The target was a tRNA-specific adenosine deaminase from the Terrabacteria group, or possibly one domain of it. Its site comprised a loop and the neighbouring strands, bordered by the amino terminus, and the binder was a helical minibinder of 81 residues. All structures and outcomes described here were computed, and none was tested by experiment.

Target sequence: MEKYLEKLYNLALESSKNGDIPVGCLIIKDGNILSTGHNTRKCDNLVIGHAEINAICEAEKILGDFRLNGCILLTTLKPCKLCFEAIEASRIDKVYYLLDQNLNGLYEPLKYVKLDIGNNEYIDKYKKLFLDFFKNMR

Starting binder sequence: SNPMMRILMRSIKAKARRWLRKAQEGLAKLEASGDDSDDTRANMVELKSIIADLKRGIATDDEKLIMDSMARAQRVLLRIQ

Folding the sequences together gives this model.
Amino acid sequence: MEKYLEKLYNLALESSKNGDIPVGCLIIKDGNILSTGHNTRKCDNLVIGHAEINAICEAEKILGDFRLNGCILLTTLKPCKLCFEAIEASRIDKVYYLLDQNLNGLYEPLKYVKLDIGNNEYIDKYKKLFLDFFKNMR
Amino acid sequence: SNPMMRILMRSIKAKARRWLRKAQEGLAKLEASGDDSDDTRANMVELKSIIADLKRGIATDDEKLIMDSMARAQRVLLRIQ
Repeated sequence: MEKYLEKLYNLALESSKNGDIPVGCLIIKDGNILSTGHNTRKCDNLVIGHAEINAICEAEKILGDFRLNGCILLTTLKPCKLCFEAIEASRIDKVYYLLDQNLNGLYEPLKYVKLDIGNNEYIDKYKKLFLDFFKNMR
Repeated sequence: SNPMMRILMRSIKAKARRWLRKAQEGLAKLEASGDDSDDTRANMVELKSIIADLKRGIATDDEKLIMDSMARAQRVLLRIQ
């Protein structure tokens, strides 16, 4: 687990260094990192430049298939609506995220599961990175 | 078992426990309502089944049972809210 969390943190850090919201994403197949993504919305001027979408696109190119059945998506924040639709279209059936910023009550998507790693040092590092990013934007 | 897979199952069970609590609260609300209509009795029977299935899924690490039972819980709780 720690190797995935470290990789995820470094991807989020890369996003923030380029002026993007600090989000990283991994696509995992058979216990191996198949692809990675970080936010490129601002740095590439792409509305679809989300960590999740970038990771999905890379995974699909590597496999030569738009279907990612059997893959696990691990991301830093609960996916937004745009990324939700991309994840569903790619047929990824296992989605985990580290931080949840919203409560959806009875309407929450059941497939999207918060990863239970307790008070891991990477959670604290990510929370600080996220807060620092938004402080610098004010 | 794979250390990553254990954390993933633990994460699913944490979500399942929140839905178990929601189902138990929904059942308690119907029981307290005093409503003995056929629809209310049917919803109470279904919630009891959902609660049993969630508990069994959690106890046996049965991901499919957990996910199906949460989906059933979601549908019933939205119907009765």

The binder's first helix ran from target M1 and Y4, across Y96, L115 and D116, to the loop spanning L106 to L110. Its third helix met the same loop and target K94. Each trial introduced several binder mutations into the running best, initially the starting design.

Trial 1 combined L8V and Q74I. In the first helix, L8 had rested on target Y96; in the third, Q74 had touched target L110 and hydrogen-bonded to the backbone of L106 and E108. With these mutations applied, predicted binding was greatly reduced. No reliable binding mode emerged. Isoleucine cannot form side-chain hydrogen bonds and valine has less reach than leucine, so either change could have contributed.

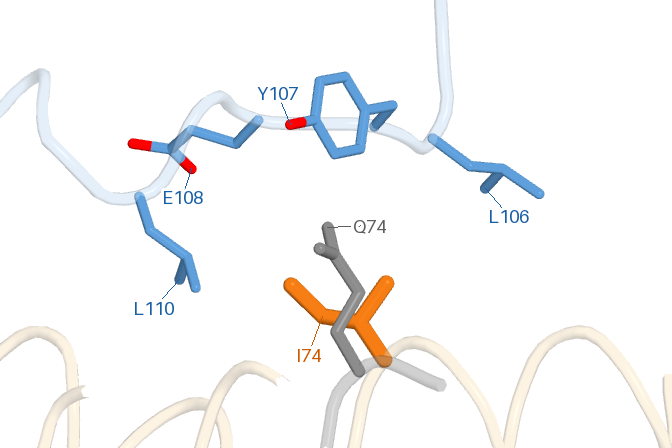
Q74I beside target L106, Y107, E108 and L110, with the old side chain gray, the new one orange and target residues blue. Throughout, dashed lines are the polar contacts of just the one model drawn; some don't hold up in repeat predictions, and the text doesn't count them.

Trial 2 examined L8F, K22M, E63L and L77W. L8 had contacted target Y96, E63 had formed a salt bridge with target K94, and L77 had lain against target L106, which K22 only grazed. The prediction was much weaker binding. The binder could not be placed with confidence, perhaps because a charge pair was removed while two bulky rings were added.

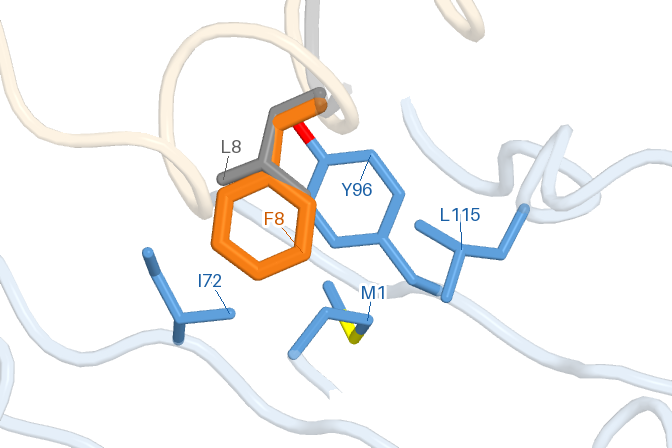
L8F with target M1, I72, Y96 and L115.

Trial 3 introduced I7V, R10K, K15E and L78M. I7 had touched target M1 and L115, and L78 target L106 and Y107. R10 had paired with target D116, while K15 had paired with target E108 and hydrogen-bonded to the nearby backbone. According to the structural model, the set sharply decreased binding. The pose was uncertain, but placing a negative charge opposite target E108 was a plausible cause.

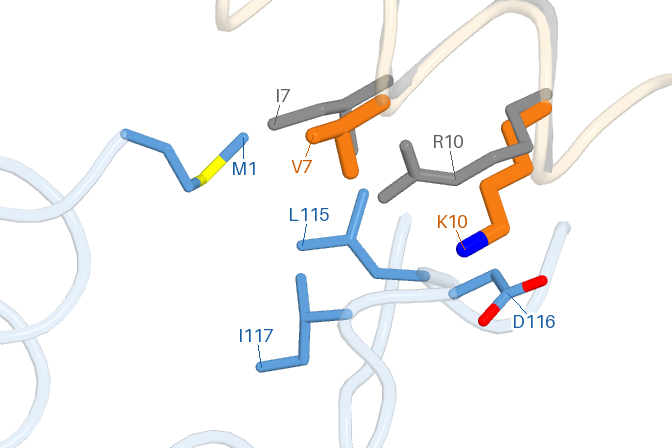
I7V and R10K near target M1, L115 and D116.

Trial 4 comprised L8V, R10L, I12M and M70Q, at positions that had contacted target Y96, D116, V113 and L110, respectively. Following these mutations, the target was expected to be bound far less well than by the running best. No dependable contacts could be assigned. Leucine could not have preserved the salt bridge, and glutamine probably suited the nonpolar target L110 less than methionine did.

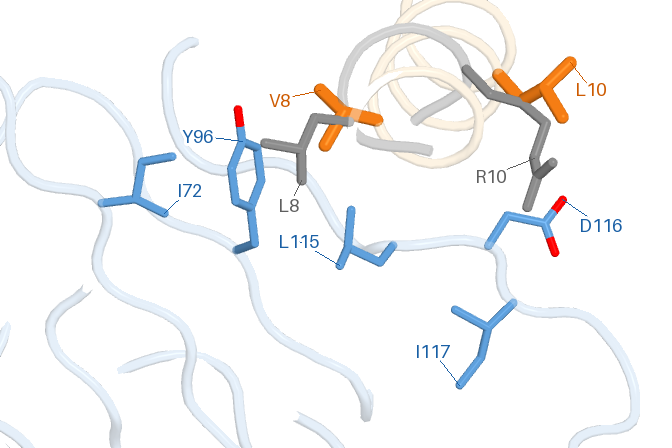
L8V and R10L near target I72, Y96, L115 and D116.

Trial 5 paired L8M with Q74R, replacing the leucine on target Y96 and the glutamine bonded to the target loop. Compared with the running best, the variant's predicted binding was judged far worse. Without a credible pose, the loss could not be traced to either mutation.

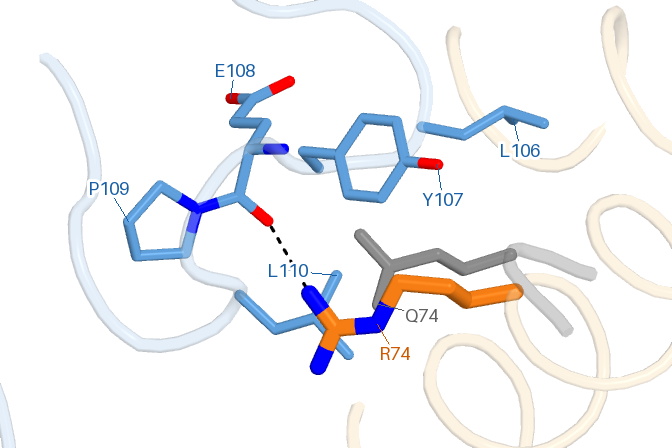
Q74R beside the target loop from L106 to L110.

Trial 6 placed M4D, I7T, A14I and R18M in the first helix. M4 had lain against target Y4 and I28, and I7 against target M1 and L115; A14 and R18 had merely brushed target D116 and E108, respectively. Introduced into the running best, the set produced a loss in computed binding. The binder's placement was unresolved, although a charged aspartate in nonpolar surroundings may have been costly.

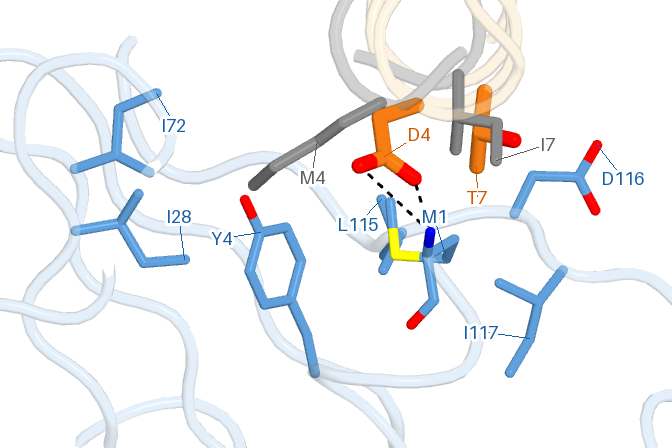
I7T and M4D with target M1, Y4, I28 and L115.

Trial 7 made I12T and L78A, shortening the side chains that had met target V113 and target L106 and Y107, respectively. With both applied, predicted binding was reduced. T12 only skimmed target K94, Y96 and V113, and A78 kept no lasting contact. Binder W19 also lost its contacts with target L106 and E108, and binder Q74 its bond to L106, suggesting a looser hold on the loop.

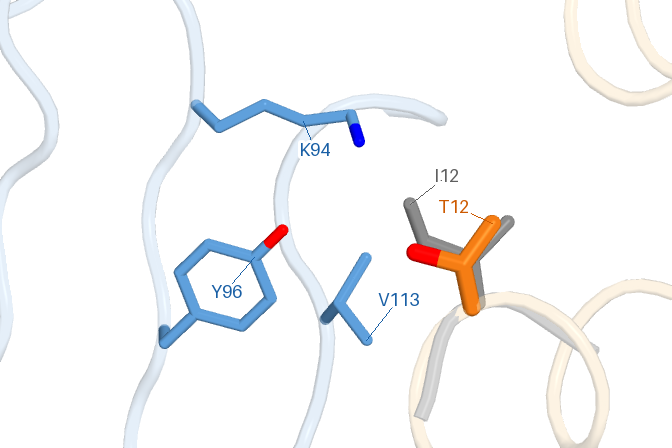
I12T with target K94, Y96 and V113.

Trial 8 examined I7T and M67F. I7 had contacted target M1 and L115, and M67, in the third helix, target L110. The prediction was enhanced binding, and the variant became the running best. T7 kept both neighbours, while F67 reached target K94 as well as L110. Binder E63 also came to rest against K94, although binder I12 and W19 lost contact with target V113 and E108, respectively. The broad phenyl ring may have helped by spanning the leucine and the lysine's aliphatic stem, but its effect was not isolated.

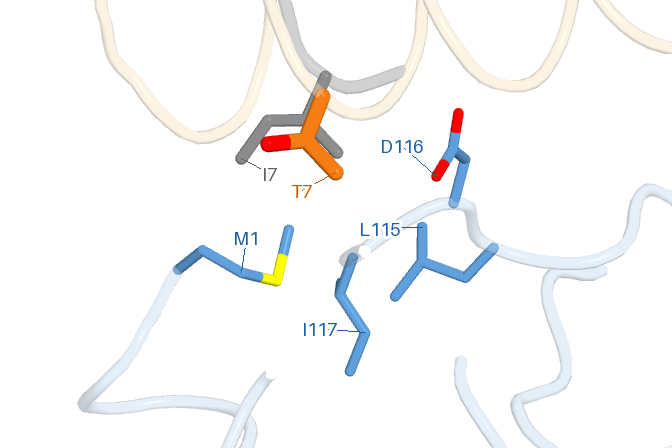
I7T with target M1, L115, D116 and I117.

Trial 9 combined T7N, S11T, W19L and L78I. T7 had touched target M1 and L115, and S11 had sat against L115 while hydrogen-bonding to the backbone of target D116. W19 had covered target L106 and L110, and L78 target L106 and Y107. According to the model, binding decreased greatly. No trustworthy pose was found; an added methyl group may have crowded position 11, and leucine offered less surface than tryptophan.

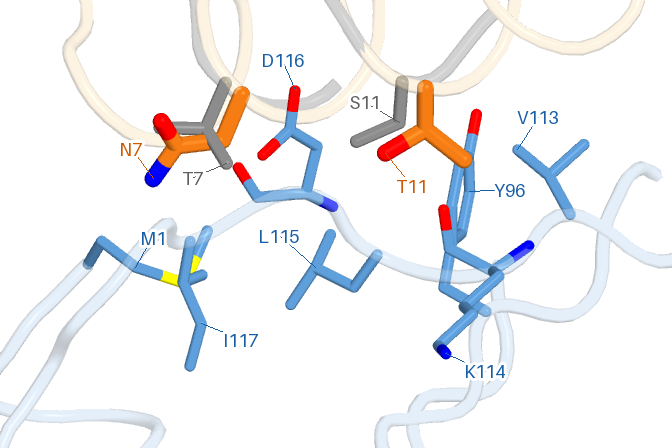
S11T and T7N, laid onto the earlier design's pose, near target M1, Y96, L115 and D116.

Trial 10 introduced M4L, K22L, S49T and Q74R. M4 had contacted target M1, Y4 and I28, K22 had grazed target L106, and S49, in the second helix, had no steady partner. Q74 had bonded to the backbone of target L106 and E108. Following these mutations, the target was expected to be bound better, and all four were carried forward. L4 retained target M1 and Y4, while L22 and T49 added no contacts. R74 lay along target L106 and L110 and kept the bond to E108, so arginine may have supplied extra packing while still donating a hydrogen bond. Its presence here suggested that L8M had been the liability in trial 5, though the backgrounds differed.

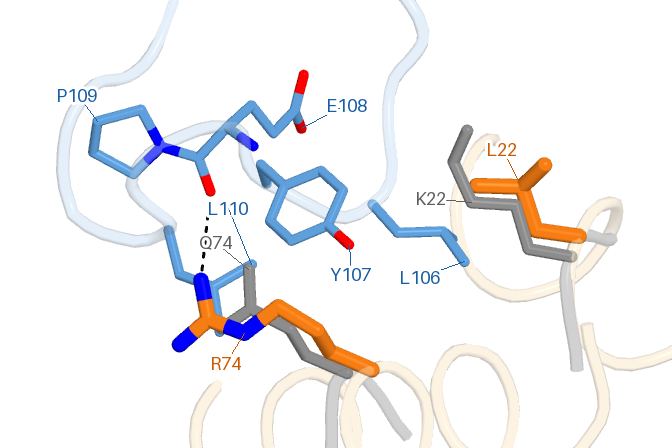
Q74R and K22L beside the target loop from L106 to L110.

Trial 11 comprised W19Y, D35S, A52P and R75K. Only W19 had made steady target contacts, with L106 and L110. The variant's predicted binding was judged better, and it replaced the running best. Y19 kept both contacts, the hydrogen bond from binder R74 moved from the backbone of target E108 to that of L106, and binder Q81 gained one to target Y107. The smaller ring may have let the loop settle differently, but indirect effects of the other mutations were also possible.

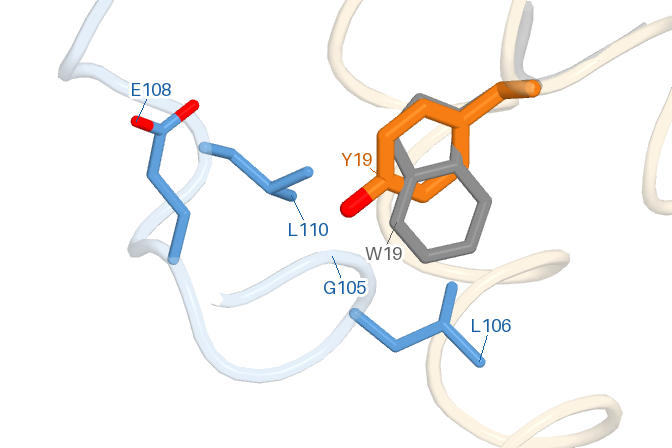
W19Y with target G105, L106, E108 and L110.

Trial 12 made L4F, S11R, E63Q and M70G. L4 had touched target M1 and Y4, S11 target L115 and D116, E63 target K94, and M70 target L110. Introduced into the running best, these produced a large loss in modelled binding. The complex was too uncertain to interpret directly. Arginine may not have fitted in serine's place, while the third helix gave up both a charge and a nonpolar side chain.

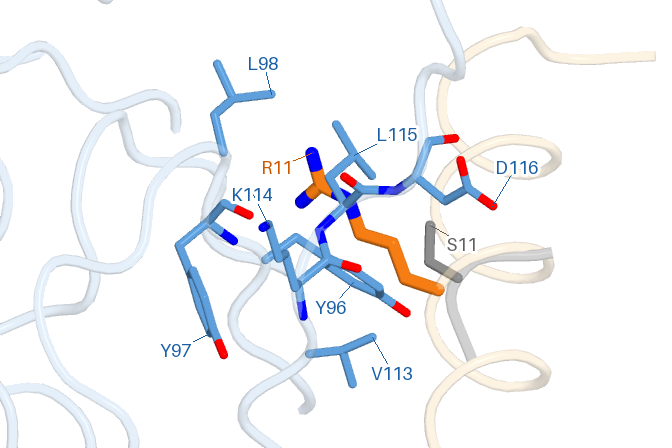
S11R, laid onto the earlier design's pose, near target Y96, V113, L115 and D116.

Trial 13 combined R10K, F67L, R74Q and L78M. R10 had engaged both the side chain and backbone of target D116, F67 had spanned target K94 and L110, and R74 and L78 had held the target loop. With these applied, predicted binding was greatly reduced. K10 kept the salt bridge but not the backbone bond, and L67 scarcely reached target L110. Because Q74 and M78 still engaged the loop, positions 10 and 67 seemed the likelier causes.

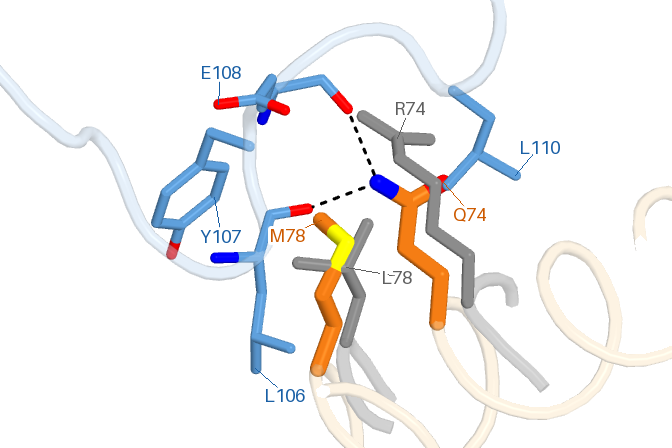
R74Q and L78M with target L106, Y107, E108 and L110.

Trial 14 examined P3L, L4G, S35D and R74Q. P3 had brushed target M1, L4 had rested on target M1 and Y4, and S35 had no stable contact. R74 had bonded to target L106 and touched L110. The prediction was reduced binding. L3 and G4 made only glancing contacts, whereas Q74 bonded to the backbone of target L106 and E108. Glycine may have cost both packing and helix stability.

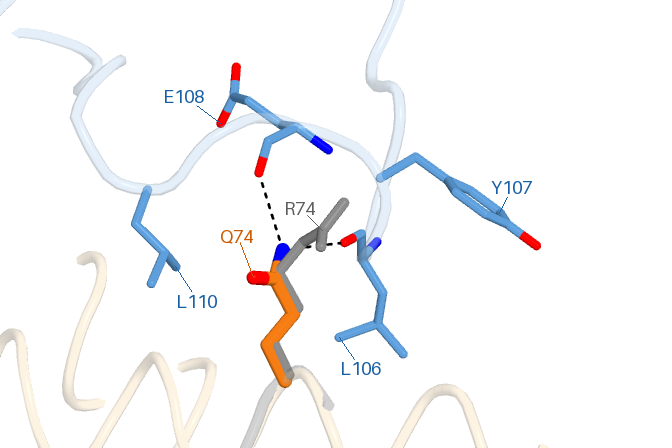
R74Q with target L106, Y107, E108 and L110.

Trial 15 introduced P3S, L8F, A71M and L78Y. P3 and A71 had lightly touched target M1 and L110, respectively; L8 had met target Y96, and L78 target L106 and Y107. According to the model, binding decreased sharply. F8 reached target I72, Y96 and L115, and M71 settled on target L110. However, binder Y78 and Y19 no longer held target L106, and binder F67 left target K94, suggesting that added bulk displaced more useful contacts.

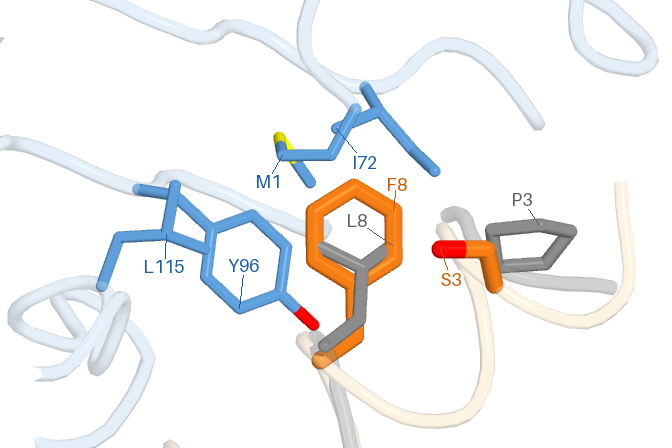
L8F and P3S with target M1, I72, Y96 and L115.

Trial 16 restored starting residues through T7I, Y19W, R74Q and K75R. T7 had contacted target M1 and L115, Y19 and R74 had each engaged target L106 and L110, and K75 had no steady partner. Following these reversions, the target was expected to be bound less well. The restored residues kept similar contacts, binder L4 lost target M1, and binder Q81 gained target L106. These small shifts did not clearly explain the result.

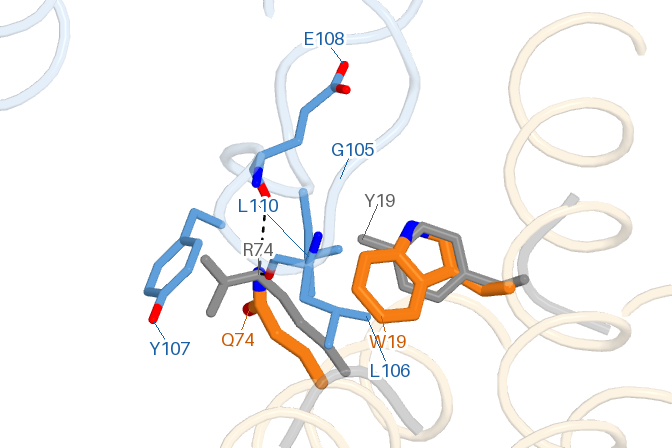
R74Q and Y19W with target L106, Y107, E108 and L110.

Trial 17 comprised L8F, R10N, E63L and F67W. L8 had touched target Y96, R10 and E63 had formed salt bridges with target D116 and K94, and F67 had covered target K94 and L110. Against the running best, predicted binding was judged far worse. F8 added target I72 and L115, and W67 kept both partners, but N10 hardly reached target D116 and L63 made no lasting contact. The larger rings apparently did not compensate for the missing charge pairs.

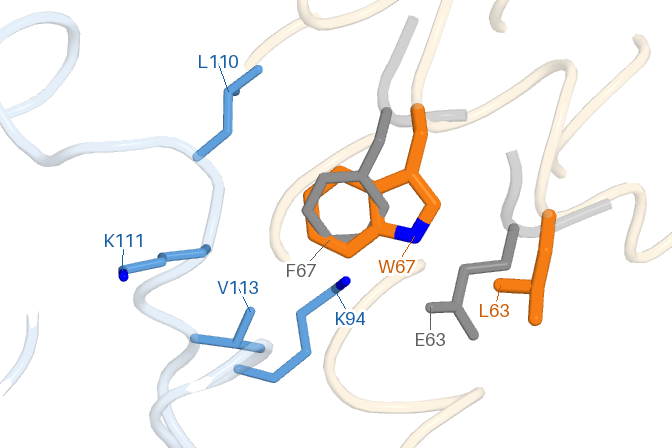
F67W and E63L with target K94, L110, K111 and V113.

The best design overall came from trial 11 and was predicted to bind far better than the start. It carried M4L, I7T, W19Y, K22L, D35S, S49T, A52P, M67F, Q74R and R75K.

Final binder sequence: SNPLMRTLMRSIKAKARRYLRLAQEGLAKLEASGSDSDDTRANMVELKTIIPDLKRGIATDDEKLIFDSMARARKVLLRIQ

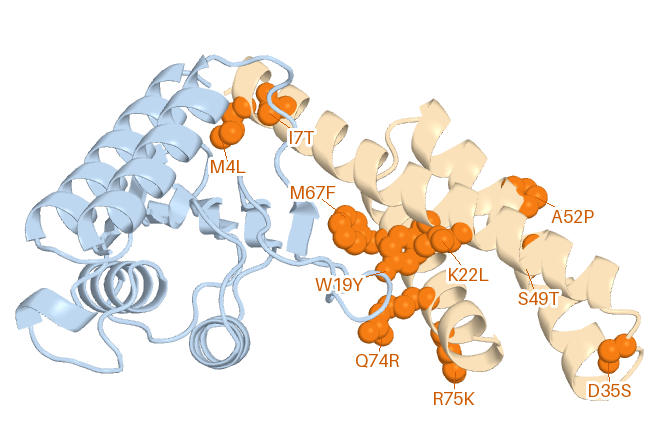
The whole final complex, with the target pale blue, the binder pale orange and side chains that differ from the start as orange spheres.

The predictions favored a binder that surrounded target L106 and L110 with aromatic and aliphatic side chains: Y19, F67, M70, L77 and L78. A hydrogen-bond donor at binder position 74, arginine in the best design, held the loop's backbone, and Q81 bonded to target Y107. Complementary charges flanked this patch, with binder R10, K15 and E63 opposite target D116, E108 and K94. Along the first helix, the favored side chains were of modest size: leucine at 4 and 8, threonine at 7, serine at 11 and isoleucine at 12. The predictions disfavored variants that altered the charge pairs, replaced binder L8 or L78, enlarged S11 or cut nonpolar contacts back to glycine or alanine. Since no mutation was tried alone, each of these preferences remained an inference from combinations.